The starting design is a nanobody of 122 residues that lies edge to edge with its target, an anti-anti-sigma factor from Actinomycetospora, or possibly one domain of that protein. Residues are numbered sequentially along each chain, with no antibody numbering scheme.

Target sequence: MDVHPRAVRIRMYGDLDAGAAPRLHRVLTDTIAQVVEGPRTSVVRMTIDLEAVDLLAAAGMTVLLRARGVAESHGLDWVVCVNPRGRRALTMAGLDGALLLRR

Starting nanobody: QVQLVESGGGSVQPGESLRLSCQASGRSLGIYPMAWYRQAPGKQRELVARIVSGKVFIYGDSAWGRFTISRDNTRNTVYLQMTSLNVEDTAVYYCNGERPLSPSSSRYESYWGRGTQVTVSS

The predicted pose of the binder on its target:
Amino acid sequence: MDVHPRAVRIRMYGDLDAGAAPRLHRVLTDTIAQVVEGPRTSVVRMTIDLEAVDLLAAAGMTVLLRARGVAESHGLDWVVCVNPRGRRALTMAGLDGALLLRR
Amino acid sequence: QVQLVESGGGSVQPGESLRLSCQASGRSLGIYPMAWYRQAPGKQRELVARIVSGKVFIYGDSAWGRFTISRDNTRNTVYLQMTSLNVEDTAVYYCNGERPLSPSSSRYESYWGRGTQVTVSS
């Protein structure tokens, strides 16, 4: 059996704030579409690597929540990796549980 | 109107490194996504890495932790640094670039190189 990978890792740097939100939205939307339209399926995982992100602001969190909803509606495993500052920001916003943080 | 030429392939032993280069000629692709794909014998072509911007990178599962994509806009060139190579990395590696058909178009034209062979064997 040939396994065709549909697992991808998206690594980002810098700030995820109101200025970055449109680009973040586009990247996540395009990547989900490419993964969903793959020729064969296995267990599909999409890892959003934000460990190098300096600032995770409310606008960025909103885009991540929307993208998670879309990914999950297609049956994709959704994993977000954040640094300690990002975890604190999510906790202060009440969104740490909603974004399925993994350590 | 855009031509992509890969170089840097070759034969290496497991554990060694290679750096692939892809030079674009004609119109610049410097603000548009560029990518490396690979196709091993009997397998479908798969994404290895894509550079979307200077701050956003996408890696296929097989490349994570070992391969790095980068771009030099002054040379109109994209690179793939491959480390810790193993036999499963043996493939033809293809450079891919995209541009919109016109500045206002939502449709993109895709460009592919002819590929460069990477062979990993002991």
């Amino acid at each position: 059996m040939d396994v065709h990978p549909r697992a991808v890792r998206i690594r980002m740097y810098g700030d995820l704030d109101a200025g970055a939100a449109p680009r973040l939205h586009r990247v996540l939307t395009d990547t989900i579409a490419q993964v969903v339209e793959g020729p064969r399926t296995s267990v599909v995982r999409m890892t959003i690597d934000l460990e190098a992100v300096d600032l995770l602001a409310a606008a960025g969190m909103t885009v991540l929540l929307r993208a998670r909803g879309v990914a999950e509606s297609h049956g994709l495993d959704w994993v977000v990796c954040v640094n300690p500052r990002g975890r604190r920001a999510l906790t202060m916003a009440g969104l740490d549980g909603a974004l399925l943080l993994r350590r | 109107q855009v031509q992509l030429v890969e170089s840097g392939g070759g034969s290496v032993q497991p554990g060694e490194s290679l750096r692939l280069s892809c030079q674009a000629s004609g119109r610049s692709l410097g603000i548009y996504p560029m990518a490396w794909y690979r196709q091993a014998p009997g397998k479908q072509r798969e994404l290895v890495a894509r550079i979307v911007s200077g701050k956003v990178f996408i890696y296929g599962d097989s490349a994570w932790g070992r391969f790095t994509i980068s771009r030099d806009n002054t040379r109109n060139t994209v690179y793939l640094q491959m480390t810790s190579l193993n036999v499963e990395d043996t493939a033809v590696y293809y450079c891919n670039g995209e541009r919109p058909l016109s500045p206002s178009s939502s449709r993109y034209e895709s460009y592919w190189g002819r590929g460069t062979q990477v062979t990993v064997s002991s």

The binder's CDR2 and the framework just beyond it run antiparallel to a target strand. Binder residues Lys55, Phe57, Tyr59 and Asp61 form backbone hydrogen bonds with the target's Tyr13, Arg11, Arg9 and Ala7, respectively. Between these rungs, the binder's Val56 and Ile58 meet hydrophobic side chains, while its Val52 and Arg50 reach a neighboring target helix. Framework residue Trp64 lies across the target's Arg9 and Arg11, and Gln44 touches the target's Pro39.

Every structure and every change in binding described here is a computed prediction, not a measurement. Each mutant is made from the best design so far, the incumbent, and its swaps are carried forward only if it displaces that design. All swaps are in the binder.

The first mutant carries I58V, in CDR2, where isoleucine rests against Ile10 of the target strand. The predicted effect on binding is to strengthen it, and this mutant becomes the incumbent. Val58 keeps the Ile10 contact and gains no other, so the contacts do not explain the gain. Valine is branched at the beta carbon like isoleucine and equally at home in a strand, and being one carbon smaller it may fit more easily.

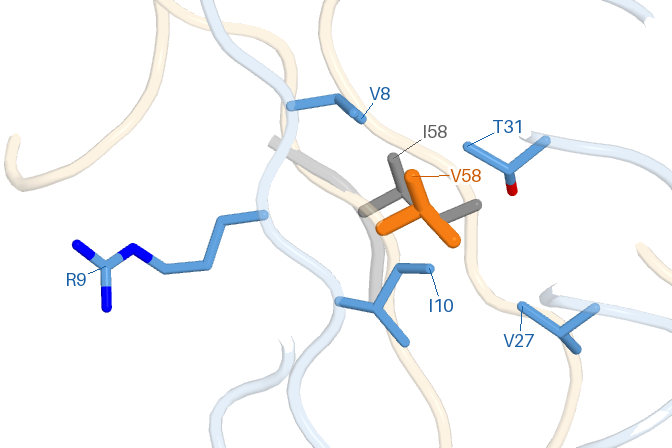
I58V beside target Val8, Arg9, Ile10, Val27 and Thr31, with the old side chain gray, the new one orange and target residues blue. Throughout, dashed lines are the polar contacts of just the one model drawn; the text counts only contacts that most of the models share.

V56A and Y59R come together in CDR2. Val56 touches the target's Met12 and Val27, and Tyr59 pairs through its backbone with Arg9. This binder is predicted to be a far weaker candidate than the incumbent. The model finds no reliable placement for it. Alanine would withdraw hydrophobic surface, and arginine would bring positive charge to a strand already bearing arginines, so either could be responsible.

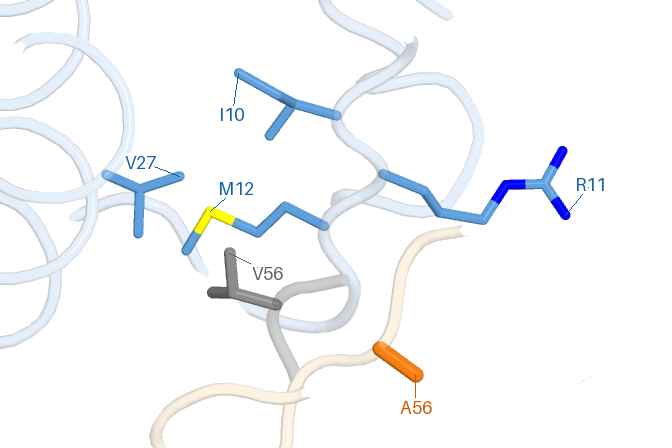
V56A laid onto the incumbent's pose, with target Ile10, Arg11, Met12 and Val27.

The next mutant combines V52E with F57Y. Val52 sits against Arg23 and Val27 of the target helix, while Phe57 bonds to the backbone of the target's Arg11 and leans on its Tyr13. Predicted affinity is greatly reduced. No dependable complex emerges. A carboxylate pressed against Val27 would be costly to strip of water, even with Arg23 nearby, though the hydroxyl added at position 57 cannot be cleared of blame.

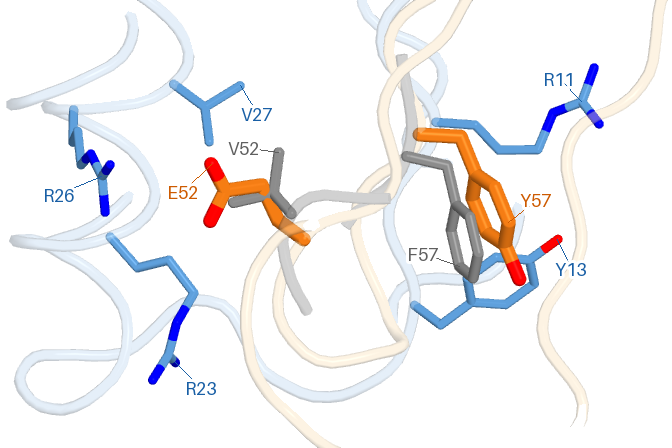
V52E and F57Y, with target Arg11, Tyr13, Arg23, Arg26 and Val27.

V56R and V58T replace the valines that face the target's Met12 and Val27, and its Ile10, respectively. The computed consequence for complex formation is a large loss. The binder's position becomes uncertain. Both swaps put polar groups on a hydrophobic patch, a plausible cause, although their separate costs are unknown.

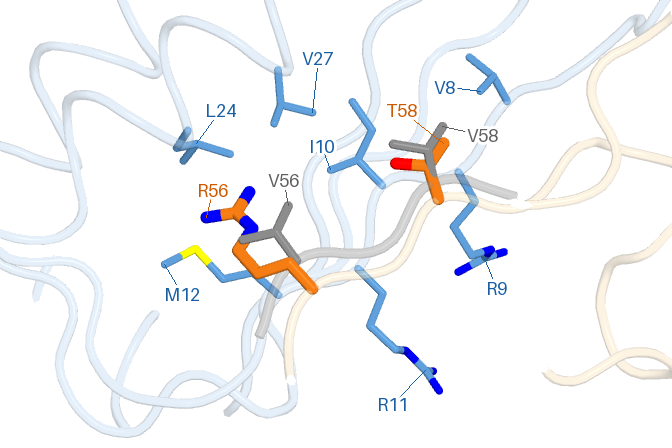
V56R and V58T laid onto the incumbent's pose, with target residues including Ile10, Met12, Leu24 and Val27.

In CDR3, P100R is paired with Y108K. Pro100 has no lasting contact with the target, whereas Tyr108 lies against the helix residue Arg26 and hydrogen bonds to it. With these swaps the binder's predicted hold tightens, and both pass into the new incumbent. Lys108 forms a salt bridge with the target's Asp30. Arg100 settles alongside Arg26 despite their like charges, as the flat ends of arginines sometimes do. The new ion pair may outweigh that repulsion, but the credit cannot be divided between the swaps.

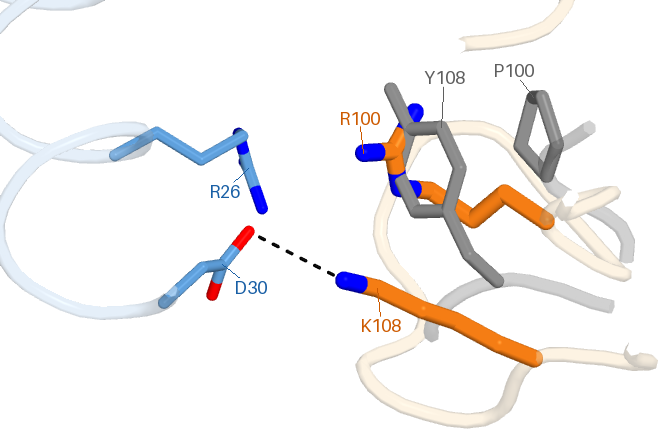
P100R and Y108K, with target Arg26 and Asp30.

S28T alters a CDR1 residue with no regular target contact, and F57M replaces the ring that leans on the target's Tyr13. The modelled interface is likely far worse than the incumbent's. Thr28 still makes no contact, Met57 retains both the Tyr13 contact and the backbone bond to Arg11, and the binder's Ser53 now meets the target's Arg23. Little in these contacts accounts for so large a drop.

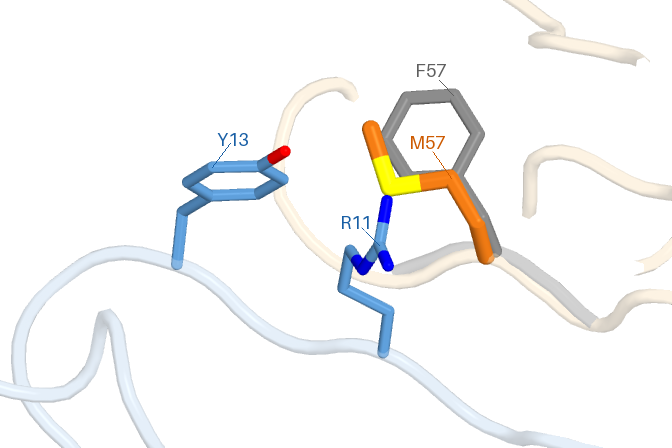
F57M from the mutant that also carries S28T, with target Arg11 and Tyr13.

F57M is then tried alone, again replacing the phenylalanine beside the target's Arg11 and Tyr13. What it does to predicted binding is weaken it, though less than the pair did. Methionine keeps the same partners, but a flexible chain probably covers Tyr13 less well than a rigid ring. The comparison suggests that S28T added a cost of its own.

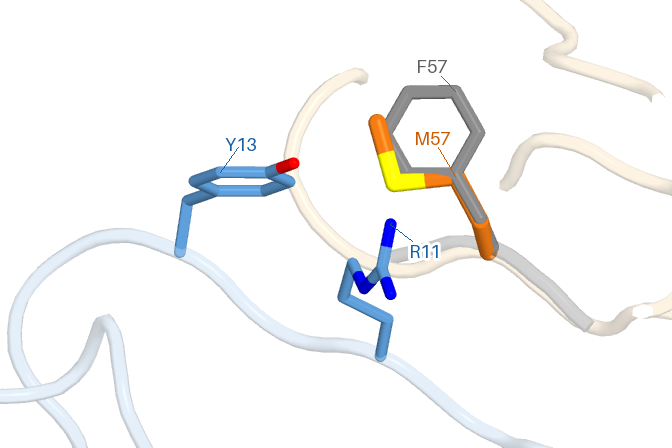
F57M alone, with target Arg11 and Tyr13.

R50V and Y59F change two CDR2 residues: Arg50 hydrogen bonds to Gln34 of the target helix, and Tyr59 pairs with the backbone of Arg9. The mutant is computed to be a much weaker binder than the incumbent. It has no trustworthy docked arrangement. Valine cannot make the Gln34 bond, and phenylalanine lacks tyrosine's hydroxyl, but either swap might instead disturb the nanobody's own surface.

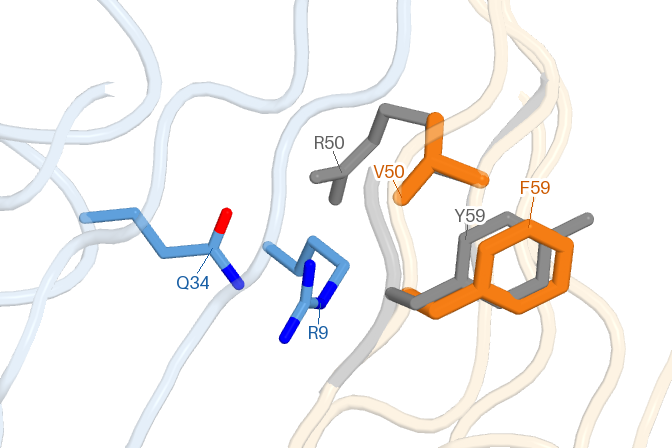
R50V and Y59F laid onto the incumbent's pose, with target Arg9 and Gln34.

P33A changes a CDR1 proline that makes no consistent contact with the target. Expected affinity falls sharply. Ala33 makes none either, but the binder's Glu98 now lies near the target's Asp30, pairing two negative charges. Proline restricts the backbone, so it may help hold the neighboring loops in a shape that avoids this encounter.

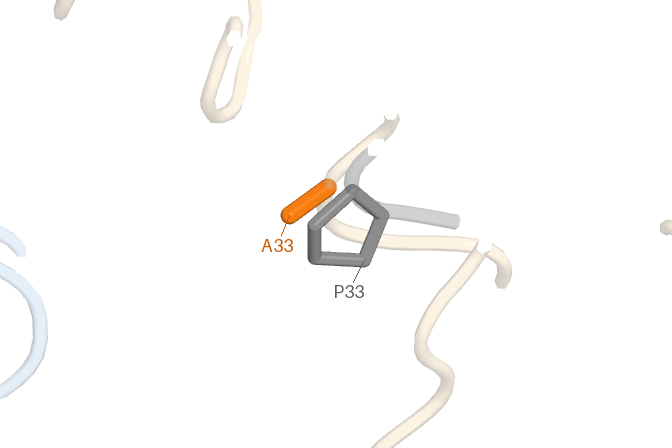
P33A, with no target residue close enough to be drawn.

F57T removes the ring next to the target's Tyr13, while K108R replaces the lysine bridged to Asp30. For complex formation, the prediction is a heavy loss. The model cannot place this binder with assurance. Threonine offers Tyr13 much less surface, and arginine keeps the charge but changes its reach and shape. The effect of each alone is unresolved.

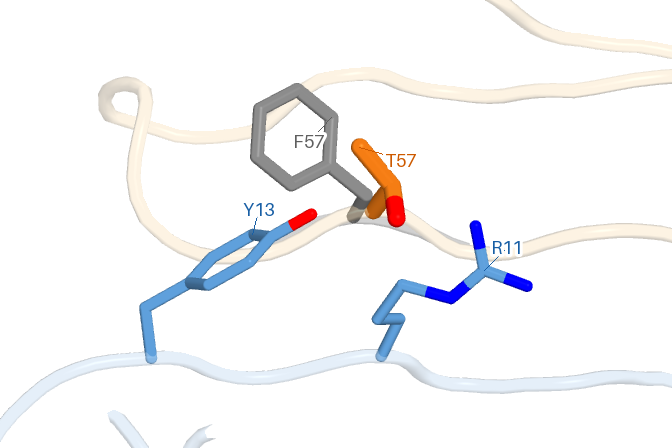
F57T from the mutant that also carries K108R, with target Arg11 and Tyr13.

V52F exchanges the CDR2 valine touching the target's Val27 for an aromatic residue. The modelled hold on the target loosens greatly. No convincing binding mode remains. Since this swap stands alone, hydrophobicity is evidently not enough here: the space against the helix probably suits a small side chain and cannot take a ring.

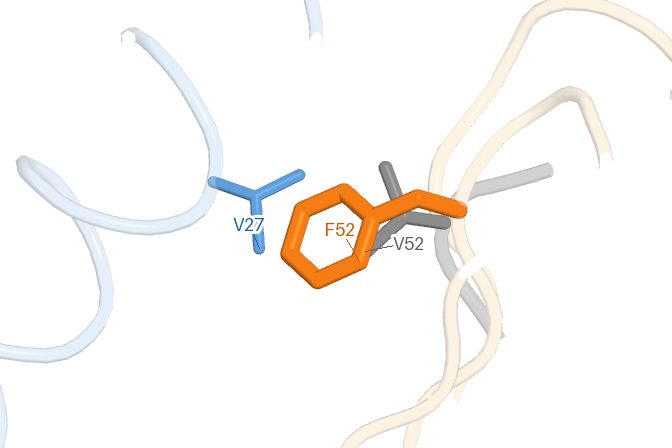
V52F, with target Val27.

K108H revisits the CDR3 lysine that forms the salt bridge with the target's Asp30. The computed interface is likely much poorer than the incumbent's. His108 has no sustained contact with the target. Histidine is shorter and mostly uncharged at neutral pH, which suggests that the ion pair matters in this design.

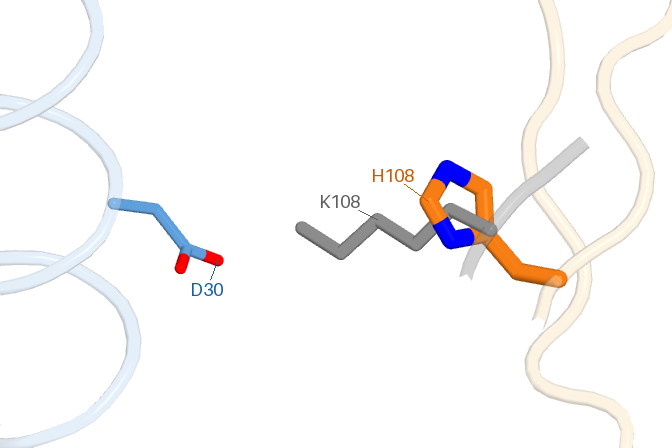
K108H, with target Asp30.

V58L and R100K replace the valine against the target's Ile10 and the arginine alongside its Arg26. Together they are predicted to weaken binding severely. The placement of the binder is again in doubt. Leucine is larger than valine and branches farther out, which may crowd the strand, while lysine keeps the repulsive charge without arginine's flat stacking surface. Either explanation is possible.

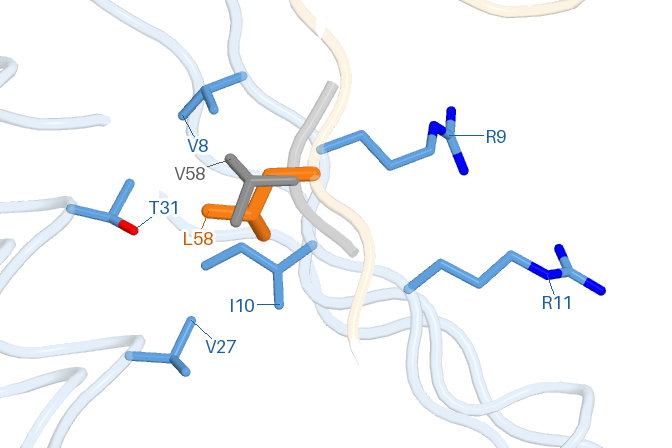
V58L, from the mutant with R100K, laid onto the incumbent's pose near target Val8, Ile10, Val27 and Thr31.

F57M returns with R100Q, changing the residues that lie against the target's Tyr13 and Arg26, respectively. This binder is a weaker predicted candidate than the incumbent. Met57 keeps its partners, and Gln100 loses touch with the target. F57M alone gave a setback of the same general size, so removing the like charge brings no rescue and no clear further penalty.

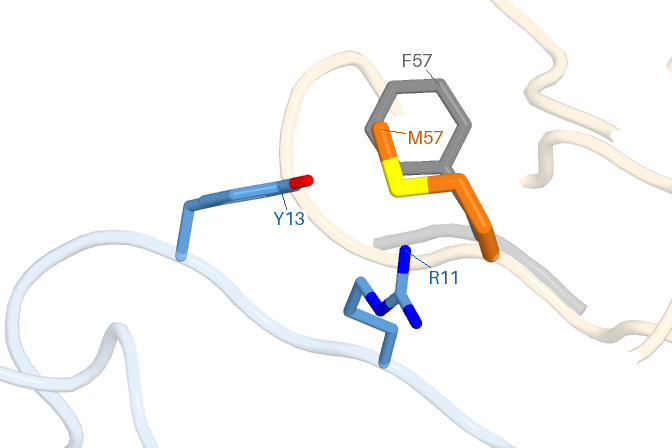
F57M from the mutant that also carries R100Q, with target Arg11 and Tyr13.

S53M and K55R sit at the tip of CDR2. Ser53 only grazes the target's Arg23, while Lys55 rests on Tyr13 and pairs with its backbone. Computed affinity is much reduced. Met53 now lies against Arg23. Arg55 keeps the backbone pairing and adds hydrogen bonds to the main chain of Tyr13 and Asp15, but no longer rests on Tyr13. The added contacts do not explain the loss, though bulkier residues may strain the turn.

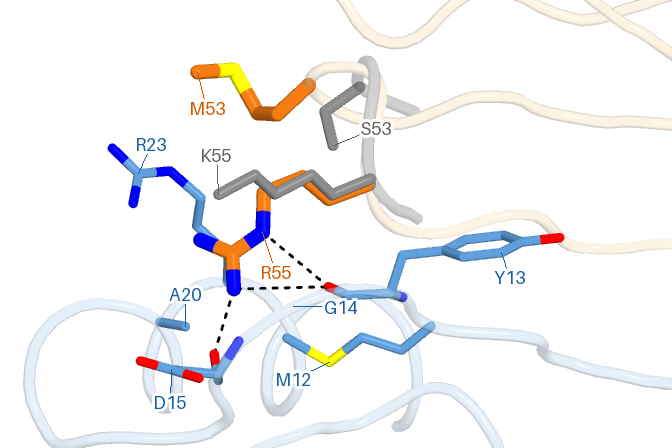
S53M and K55R, with target residues including Tyr13, Asp15 and Arg23.

F57K and R100T replace the ring on the target's Tyr13 and the arginine beside its Arg26. The predicted result for the complex is a large loss. Lys57 preserves the backbone bond and still touches Tyr13, whereas Thr100 makes no lasting contact. Lysine lacks a ring and brings positive charge near the target's Arg11, which may be harmful, although the change at position 100 could contribute.

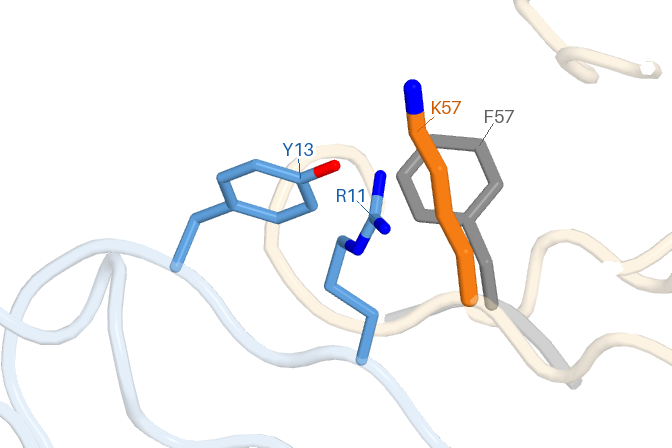
F57K from the mutant that also carries R100T, with target Arg11 and Tyr13.

G54D and V56I both fall in CDR2. Gly54 makes no regular contact, and in the incumbent Val56 touches just the target's Val27. The predicted hold tightens, and the mutant becomes the incumbent with both swaps. Ile56 reaches Met12, Arg23, Leu24 and Val27, apparently filling the groove between strand and helix. Asp54 finds no steady partner, and the binder's Arg50 loses its bond to Gln34. Fuller packing is the likeliest reason for the gain, though aspartate may also suit the turn or the positively charged surface nearby.

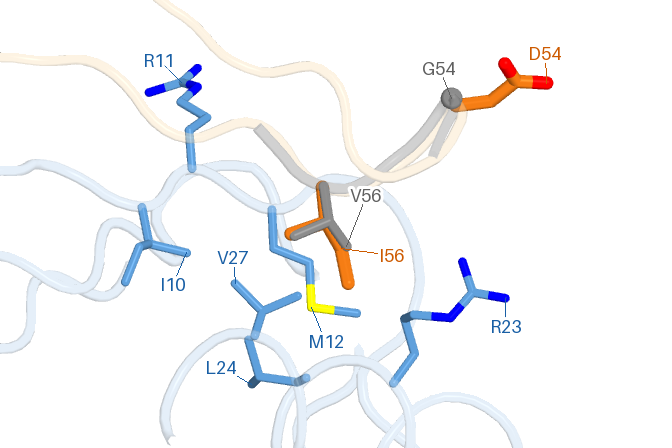
G54D and V56I, with target residues including Met12, Arg23, Leu24 and Val27.

S53T and I56V change the serine that brushes the target's Arg23 and the isoleucine seated among Met12, Arg23, Leu24 and Val27. The modelled interface is likely worse than the incumbent's. Thr53 makes fuller contact with Arg23, but Val56 reaches only Met12 and Val27. Asp54 is still present, so the result supports a role for isoleucine's extra carbon, although S53T keeps the test from being clean.

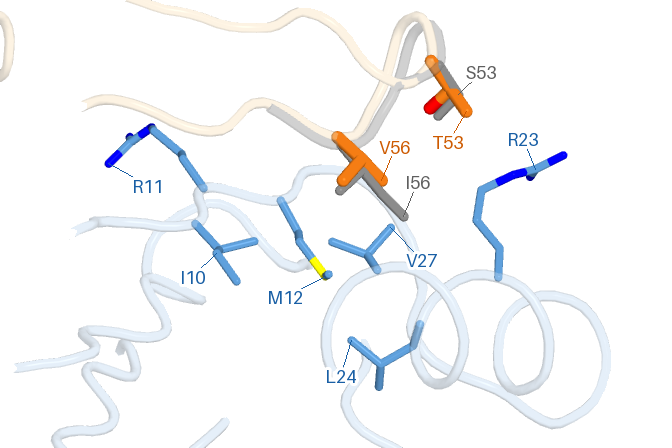
S53T and I56V, with target residues including Met12, Arg23, Leu24 and Val27.

The best design overall carries G54D, V56I, I58V, P100R and Y108K. It is predicted to bind far better than the starting nanobody, and its interface is modelled with confidence. Here the salt bridge to the target's Asp30 comes from Arg100, which also stays beside Arg26, and Lys108 is no longer among the steady contacts.

Final nanobody: QVQLVESGGGSVQPGESLRLSCQASGRSLGIYPMAWYRQAPGKQRELVARIVSDKIFVYGDSAWGRFTISRDNTRNTVYLQMTSLNVEDTAVYYCNGERRLSPSSSRKESYWGRGTQVTVSS

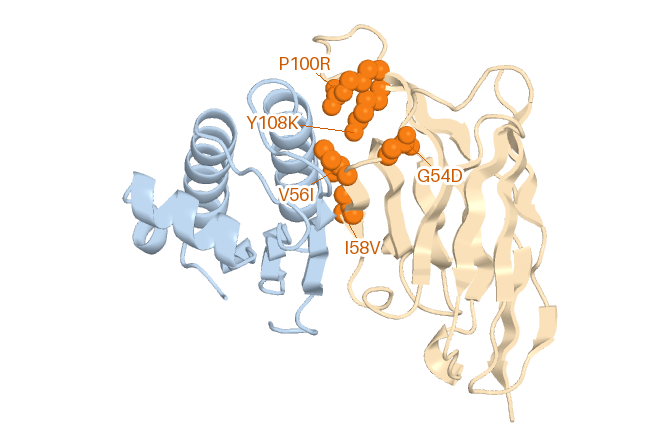
The whole final complex, with the target pale blue, the binder pale orange and the side chains that differ from the start as orange spheres.

The predictions favor a binder that extends the target's sheet, pairing positions 55, 57, 59 and 61 with the target's Tyr13, Arg11, Arg9 and Ala7, while its Trp64 covers the two arginines. Facing the hydrophobic patch, they favor closely sized, beta-branched side chains: valine at 52 against Val27, isoleucine at 56 in the groove by Met12 and Leu24, and valine at 58 against Ile10. Phenylalanine at 57 is the preferred partner for Tyr13, and CDR3 does best with a long, positively charged side chain within reach of Asp30.

The predictions disfavor a ring at 52, methionine at 57, histidine at 108 and alanine in place of Pro33, even though that proline has no steady contact with the target. Less certainly, because these swaps came in pairs, they argue against polar or charged residues on the hydrophobic patch, alanine at 56, leucine at 58, and added bulk at 53 and 55.